How can a small protein grip a surface where oily side chains lie among charged ones? It has to cover the first kind without leaving the second stripped of water and short of a partner. That is the problem posed by this site on a redoxin from Leptospira. All structures and binding outcomes here come from computer prediction rather than measurement.

The target sequence is: MIRTGELAKDFRFGDLKGNSFMLSDLKGKKIMLSFFRNGACALCNLRIHELIRSFSELKDLIQILAIFESGKEDMLPFVGKQSPPFPLIPDPEAKIFDLYELESSPEKIKNSMNSEAVHEKIREAEQAGFPLRRQEGSNFDRLPAEFLIDENLVIRRVLYSELVGDHFSIEEIRKWISEKS

The starting design, a 66-residue minibinder, is: HHMTNKELDELKEYMLDYAKRESEEKGVDFDISKIEMYVSLHKAGKISLETLLGFLYQVVMFFKSF

A model of the two together, with the target as the first chain:
Amino acid sequence: MIRTGELAKDFRFGDLKGNSFMLSDLKGKKIMLSFFRNGACALCNLRIHELIRSFSELKDLIQILAIFESGKEDMLPFVGKQSPPFPLIPDPEAKIFDLYELESSPEKIKNSMNSEAVHEKIREAEQAGFPLRRQEGSNFDRLPAEFLIDENLVIRRVLYSELVGDHFSIEEIRKWISEKS
Amino acid sequence: HHMTNKELDELKEYMLDYAKRESEEKGVDFDISKIEMYVSLHKAGKISLETLLGFLYQVVMFFKSF
Repeated sequence: MIRTGELAKDFRFGDLKGNSFMLSDLKGKKIMLSFFRNGACALCNLRIHELIRSFSELKDLIQILAIFESGKEDMLPFVGKQSPPFPLIPDPEAKIFDLYELESSPEKIKNSMNSEAVHEKIREAEQAGFPLRRQEGSNFDRLPAEFLIDENLVIRRVLYSELVGDHFSIEEIRKWISEKS
Repeated sequence: HHMTNKELDELKEYMLDYAKRESEEKGVDFDISKIEMYVSLHKAGKISLETLLGFLYQVVMFFKSF
């Protein structure tokens, strides 16, 4: 598991717009590295929707990178339609997922499916326009994760999700942005 | 597309029987009451048919992981 105080592992990524970057090119900015499931995932789309709604508070203070275990063609008709003002990054071979030690766990998916809080979020996603969809070919057992990385590329907070839909709150992100590195 | 209440009840009972058998066979503590909850939410107009069927599909995929 990746731990606080470690240097963020560098990687090359491309976004849906065809731009290419190294993570290390972002040194000097606070970064939130968010790992999702597939591009049609209801709870993933709900999170992207939340980040878009909060973006005006965050845009000059943090760089958001949203990584999906989907190819571009599987993202464009779903999460890509939300047109977020931050990069959406396809990683269909899970190379960046593996680098950051993201988990796949049938047991944690069971815990998620047994959780009342998860089902409340599914209803919220439905109301926001993100119904549950049949997701052929996706990694059903993928758990998300989020990393808060400081201006020196040092990992300051780590969330490996225990339940699908676990994320840093917007309030927690804002508080962390206010902290001196 | 609509399902009648009779069709929904038949689907519910099929899925409950499926999940009970799979839970016992695979030794998994899955909360099968979620199946009845989703059918009831759909009957009450609180979730779409797409979300109901999406959930039932995920129940099948969950058990296939074991």

Each variant makes one edit to the current lead, the best binder so far, which at first is the starting design.

## Serine 65 to arginine

In the model, does p.Ser65Arg tighten or loosen the complex? Neither: predicted binding is about the same, and the edit is not kept. In the binder's third helix, Ser65 touches target Pro106 and hydrogen-bonds to target Asp141. Arginine instead lies against target Phe140 and forms a salt bridge with that aspartate, apparently an even trade.

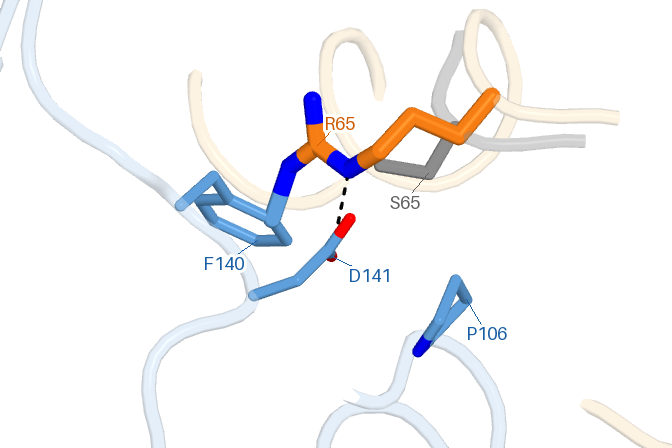
The p.Ser65Arg edit, with the old side chain gray, the new one orange, and target Pro106, Phe140 and Asp141 blue. Only one of the repeated predictions is pictured each time, with dashes for its possible hydrogen bonds; a bond that most other predictions lack is treated as absent in the text.

## Glutamate 50 to isoleucine

Could you say whether p.Glu50Ile is favourable for binding? It is predicted to be strongly unfavourable. Binder Glu50, in the third helix, rests on target Pro131 and pairs with the charge of target Arg133. The variant cannot be placed reliably, but a branched, oily side chain may be ill suited to this polar spot.

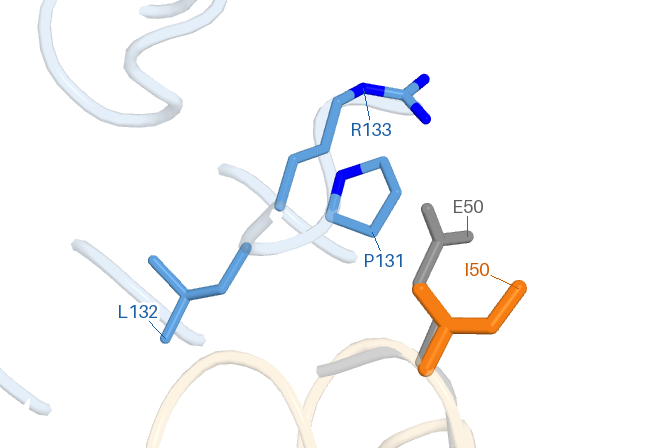
The p.Glu50Ile edit, overlaid on the earlier pose beside target Pro131, Leu132 and Arg133.

## Serine 48 to valine

True or false: p.Ser48Val makes a weaker binder. True, and much weaker, according to the prediction. This binder loop residue hydrogen-bonds to target Glu126 through both backbone and hydroxyl. Valine keeps the backbone bond and touches the glutamate, so the missing hydroxyl is the likely cost.

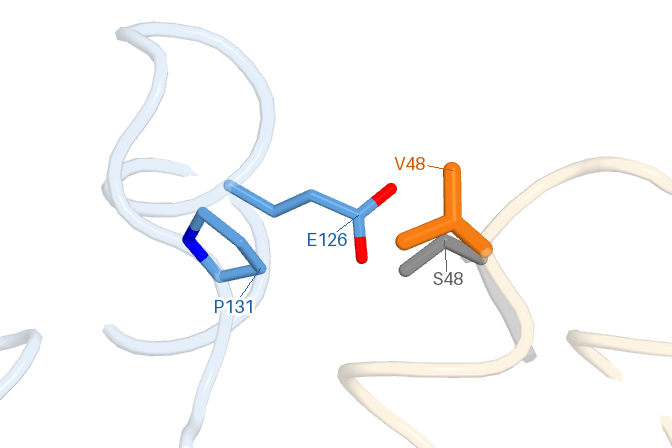
The p.Ser48Val edit with target Glu126 and Pro131.

## Glutamine 58 to arginine

Should we expect p.Gln58Arg to leave binding intact, or change it? Expect a large change for the worse. Gln58, in the binder's third helix, lies against target Phe140. The model finds no convincing arrangement with arginine, perhaps because a long, charged side chain fits badly beside this hydrophobic patch.

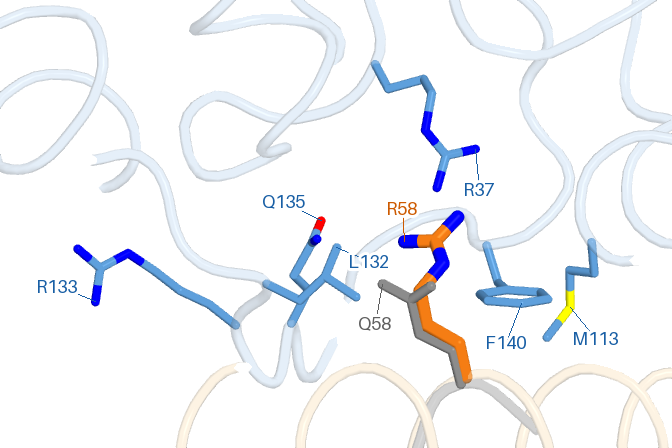
The p.Gln58Arg edit, overlaid on the earlier pose near target Arg37, Met113, Arg133 and Phe140.

## Phenylalanine 55 to tyrosine

Does the p.Phe55Tyr variant bind more tightly than the current lead? No, about as tightly in the model, so phenylalanine stays. Either ring reaches from the binder's third helix to target His119, and the added hydroxyl seems to contribute little.

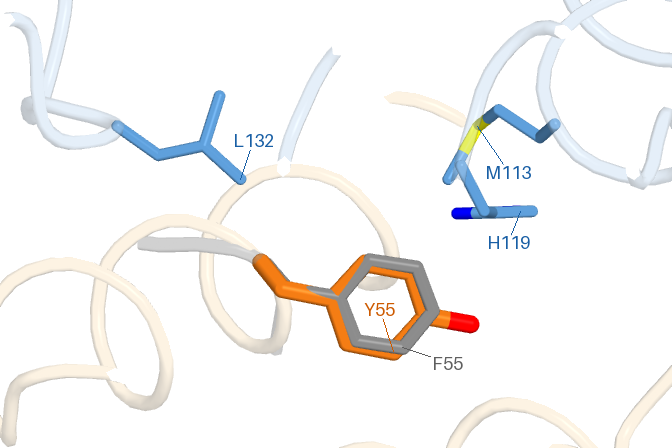
The p.Phe55Tyr edit with target Met113, His119 and Leu132.

## Phenylalanine 30 to glutamine

Is p.Phe30Gln an upgrade over the current lead? No, it is a steep predicted downgrade. Phe30, in a binder loop, leans on target Met113, whereas the variant's placement is uncertain. Aromatic rings pair well with methionine, and a polar amide probably cannot stand in.

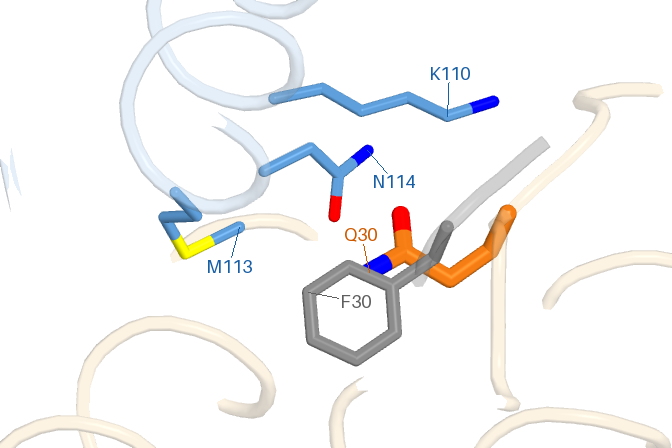
The p.Phe30Gln edit with target Lys110, Met113 and Asn114.

## Phenylalanine 55 to isoleucine

Does p.Phe55Ile tighten or loosen the modelled complex? It loosens it greatly. Binder Phe55 meets target His119, but with isoleucine no dependable complex emerges. Both side chains are hydrophobic, which suggests that the ring's shape or reach matters.

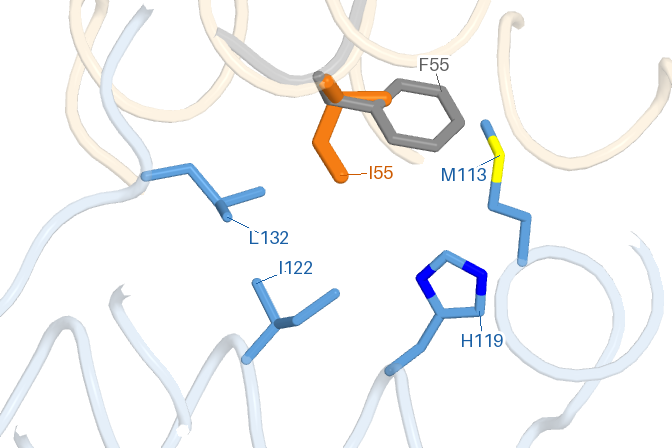
The p.Phe55Ile edit with target Met113, His119, Ile122 and Leu132.

## Isoleucine 47 to lysine

Would you call p.Ile47Lys a favourable change? The prediction is no, by a wide margin. Ile47, in a binder loop, only grazes target Arg123 and Glu126, and the variant has no trustworthy placement. Such faint contacts do not explain the loss, though a positive charge near that arginine might be unwelcome.

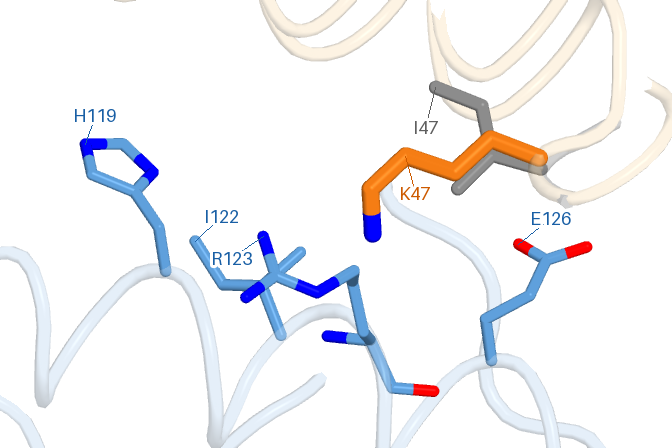
The p.Ile47Lys edit, overlaid on the earlier pose near target Ile122, Arg123 and Glu126.

## Glutamine 58 to alanine

True or false: p.Gln58Ala weakens binding. False: predicted binding strengthens, and this variant becomes the current lead. Alanine still touches target Phe140, as glutamine does, and binder Glu50 gains packing against target Arg133. A methyl group may let the third helix settle without burying a polar amide.

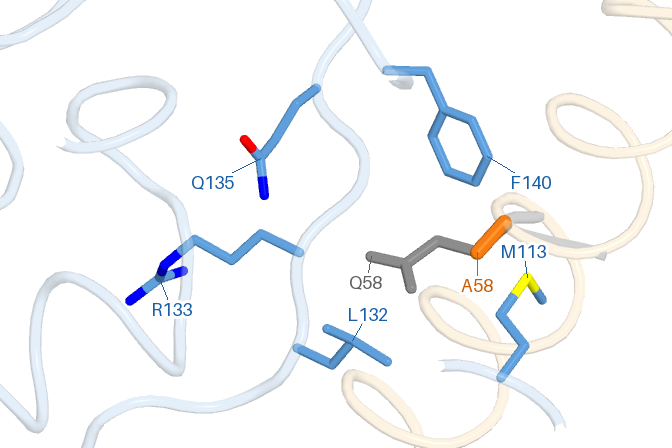
The p.Gln58Ala edit with target Met113, Leu132, Arg133 and Phe140.

## Serine 65 to phenylalanine

Should p.Ser65Phe leave binding intact, or change it? In the model it changes it, much for the worse. Binder Ser65 touches target Pro106 and donates a hydrogen bond to target Asp141. The variant's contacts are uncertain, but phenylalanine, unlike serine or arginine, offers the aspartate no polar partner, a plausible cause.

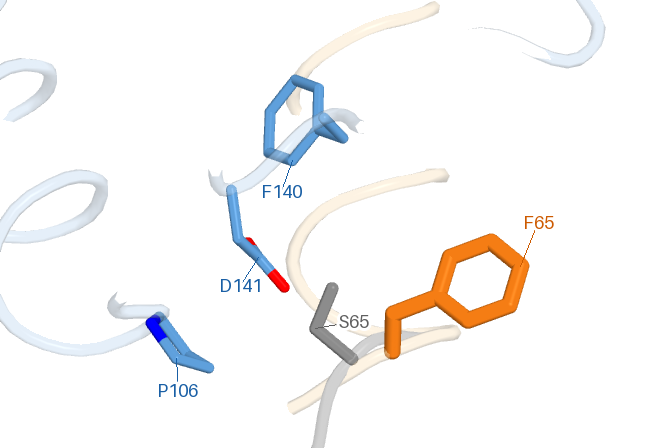
The p.Ser65Phe edit, overlaid on the earlier pose beside target Pro106, Phe140 and Asp141.

## Phenylalanine 55 to valine

Does the p.Phe55Val variant hold the target more tightly than the current lead? No, it is predicted to hold far less tightly. Valine touches target Leu132 instead of target His119, and binder Ser65 loses its hydrogen bond to target Asp141. With tyrosine tolerated and isoleucine not, this position appears to need an aromatic ring.

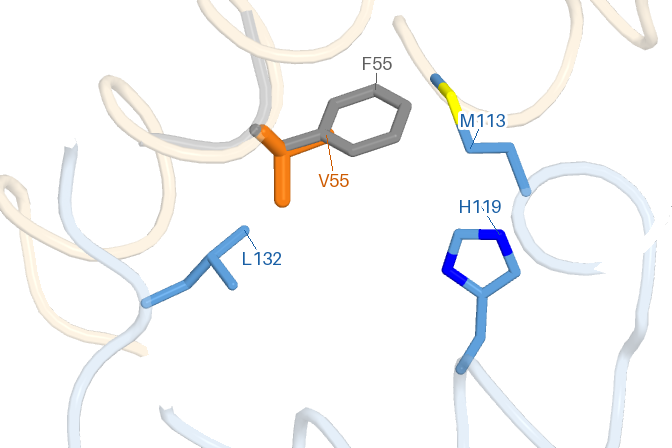
The p.Phe55Val edit with target Met113, His119 and Leu132.

## Phenylalanine 66 to methionine

Is p.Phe66Met an upgrade for binding? No, it is a computed sideways move and is not kept. Phe66, the binder's last residue, rests on target Pro106, which methionine only brushes. Binder Ser65 also leaves that proline, while binder Tyr57 gains contact with target Glu136, possibly compensating.

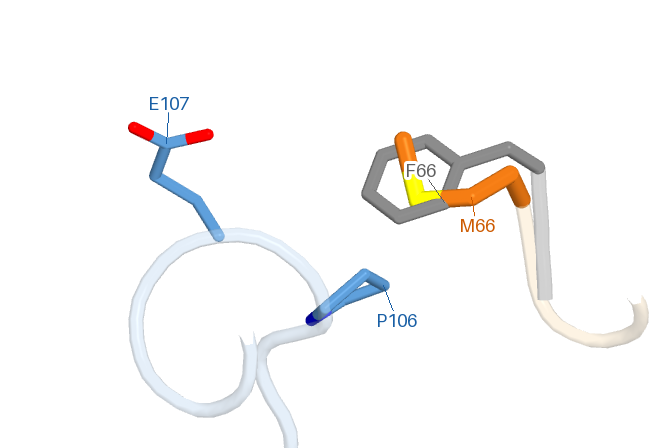
The p.Phe66Met edit with target Pro106 and Glu107.

## Threonine 51 to aspartate

Does p.Thr51Asp make the modelled complex tighter or looser? Far looser. Thr51, in the binder's third helix, hydrogen-bonds to target Glu126 and to the backbone of target Leu132, against which it also nestles. The variant cannot be positioned with confidence. Charged aspartate has no hydroxyl to donate a bond and probably repels the glutamate.

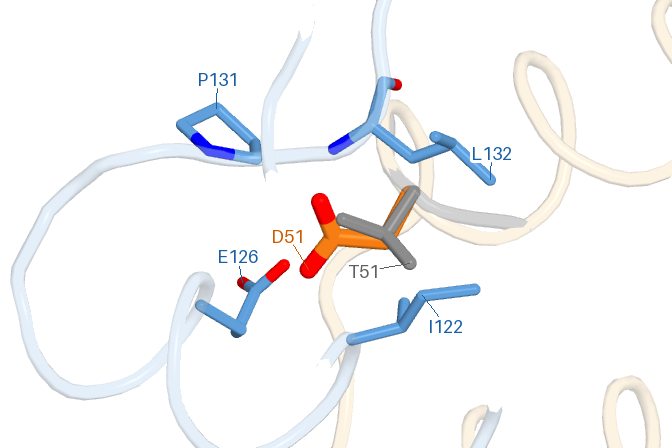
The p.Thr51Asp edit, overlaid on the earlier pose near target Glu126, Pro131 and Leu132.

## Phenylalanine 62 to leucine

Could you say whether p.Phe62Leu favours binding? Yes, it is predicted to, and it joins p.Gln58Ala in the current lead. From the third helix, leucine keeps phenylalanine's contacts with target Lys110, Met113 and Phe140 and adds target Ile109. Binder Phe66 now reaches target Lys110 too. The smaller side chain may fit this largely hydrophobic patch more snugly.

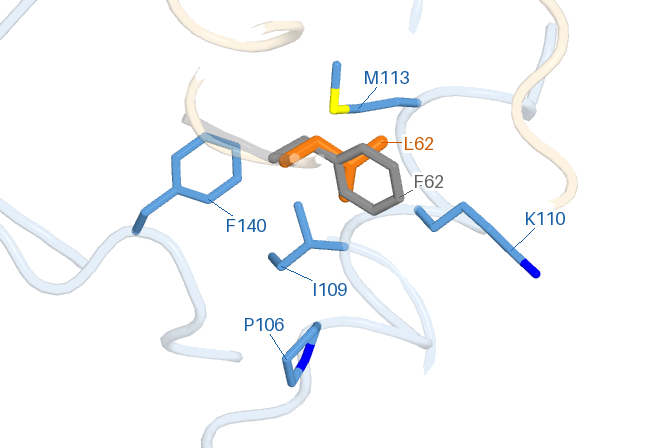
The p.Phe62Leu edit with target Ile109, Lys110, Met113 and Phe140.

## Lysine 34 to threonine

True or false: p.Lys34Thr makes a weaker binder. False: predicted binding barely shifts, and lysine stays. In the second helix, threonine keeps the contact with target His119 but loses the salt bridge to target Glu116. New packing may offset this, as binder Phe55 meets target Met113 and Leu132, and binder Ala58 meets the same methionine.

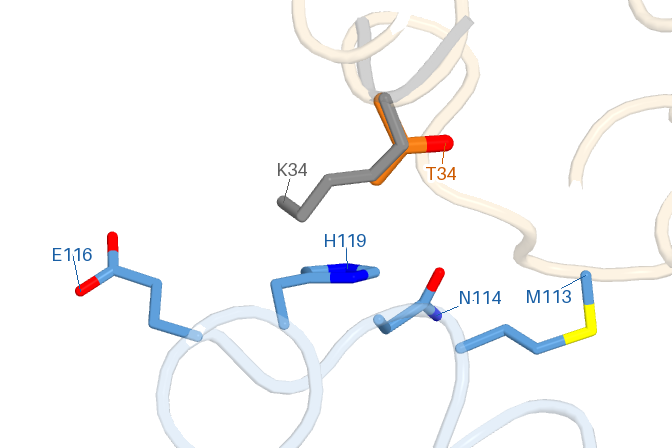
The p.Lys34Thr edit with target Met113, Glu116 and His119.

## Glutamate 50 to asparagine

Should we expect p.Glu50Asn to preserve binding, or change it? Expect it roughly intact, so the current lead stands. Asparagine gives up the salt bridge to target Arg133 and merely skims target Pro131 and Leu132, while binder Leu41 loses touch with target Arg123. The bridge thus looks dispensable in this lead, and isoleucine's earlier trouble may lie in its oiliness or branching.

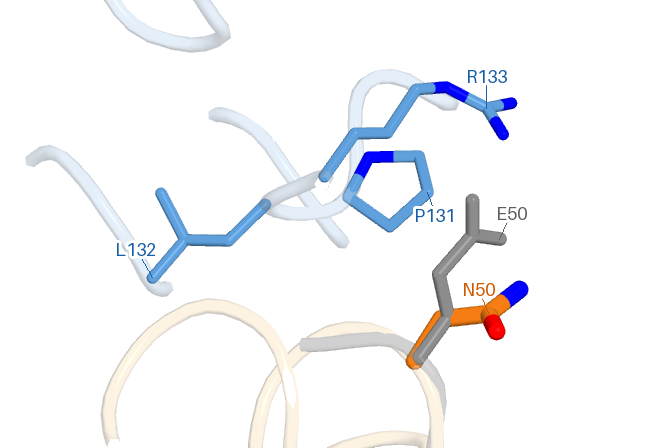
The p.Glu50Asn edit with target Pro131, Leu132 and Arg133.

## Isoleucine 47 to tyrosine

Does the p.Ile47Tyr variant bind more tightly than the current lead? No, its modelled binding is about equal, and the edit is dropped. Binder Ile47 by now rests on target Glu126. Tyrosine extends this contact to target Ile122 and Arg123, but binder Leu41 loses that arginine, which may cancel any gain.

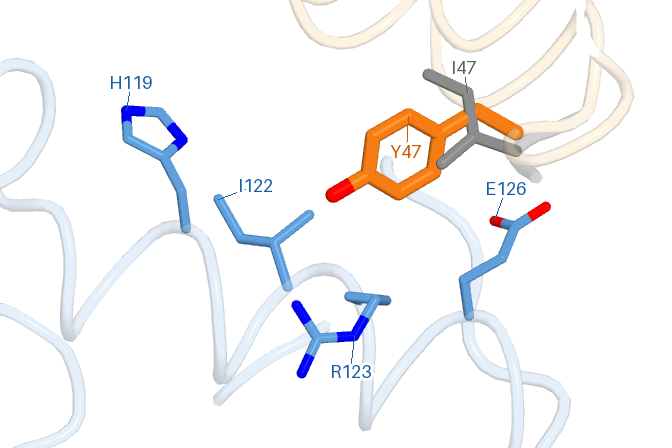
The p.Ile47Tyr edit with target Ile122, Arg123 and Glu126.

## What the target asks of a binder

The best design overall carries p.Gln58Ala + p.Phe62Leu. It is predicted to bind far better than the start, with a confidently modelled interface.

Its sequence is: HHMTNKELDELKEYMLDYAKRESEEKGVDFDISKIEMYVSLHKAGKISLETLLGFLYAVVMLFKSF

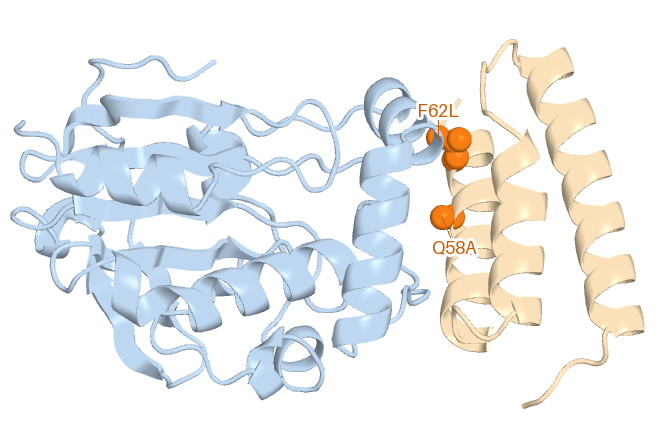
The whole final complex, with the target pale blue, the binder pale orange, and the side chains changed by p.Gln58Ala + p.Phe62Leu as orange spheres.

The predictions favour a close hydrophobic fit around target Met113 and Phe140, with a small alanine at binder position 58, leucine at 62 and phenylalanine at 30. They also favour an aromatic ring at binder position 55, facing target His119. For the target's acids, they prefer hydroxyls at binder positions 48 and 51 to meet target Glu126, and a hydrogen-bond donor at 65 for target Asp141.

There is more latitude at binder positions 34 and 50, where either salt bridge can give way to a neutral polar residue, and at 47 and 66, which accept tyrosine and methionine respectively. The choices to avoid in the binder, by these predictions, are lysine at 47, arginine at 58, aspartate at 51, glutamine at 30, branched aliphatic side chains at 55, and oily replacements for the polar residues at 48, 50 and 65.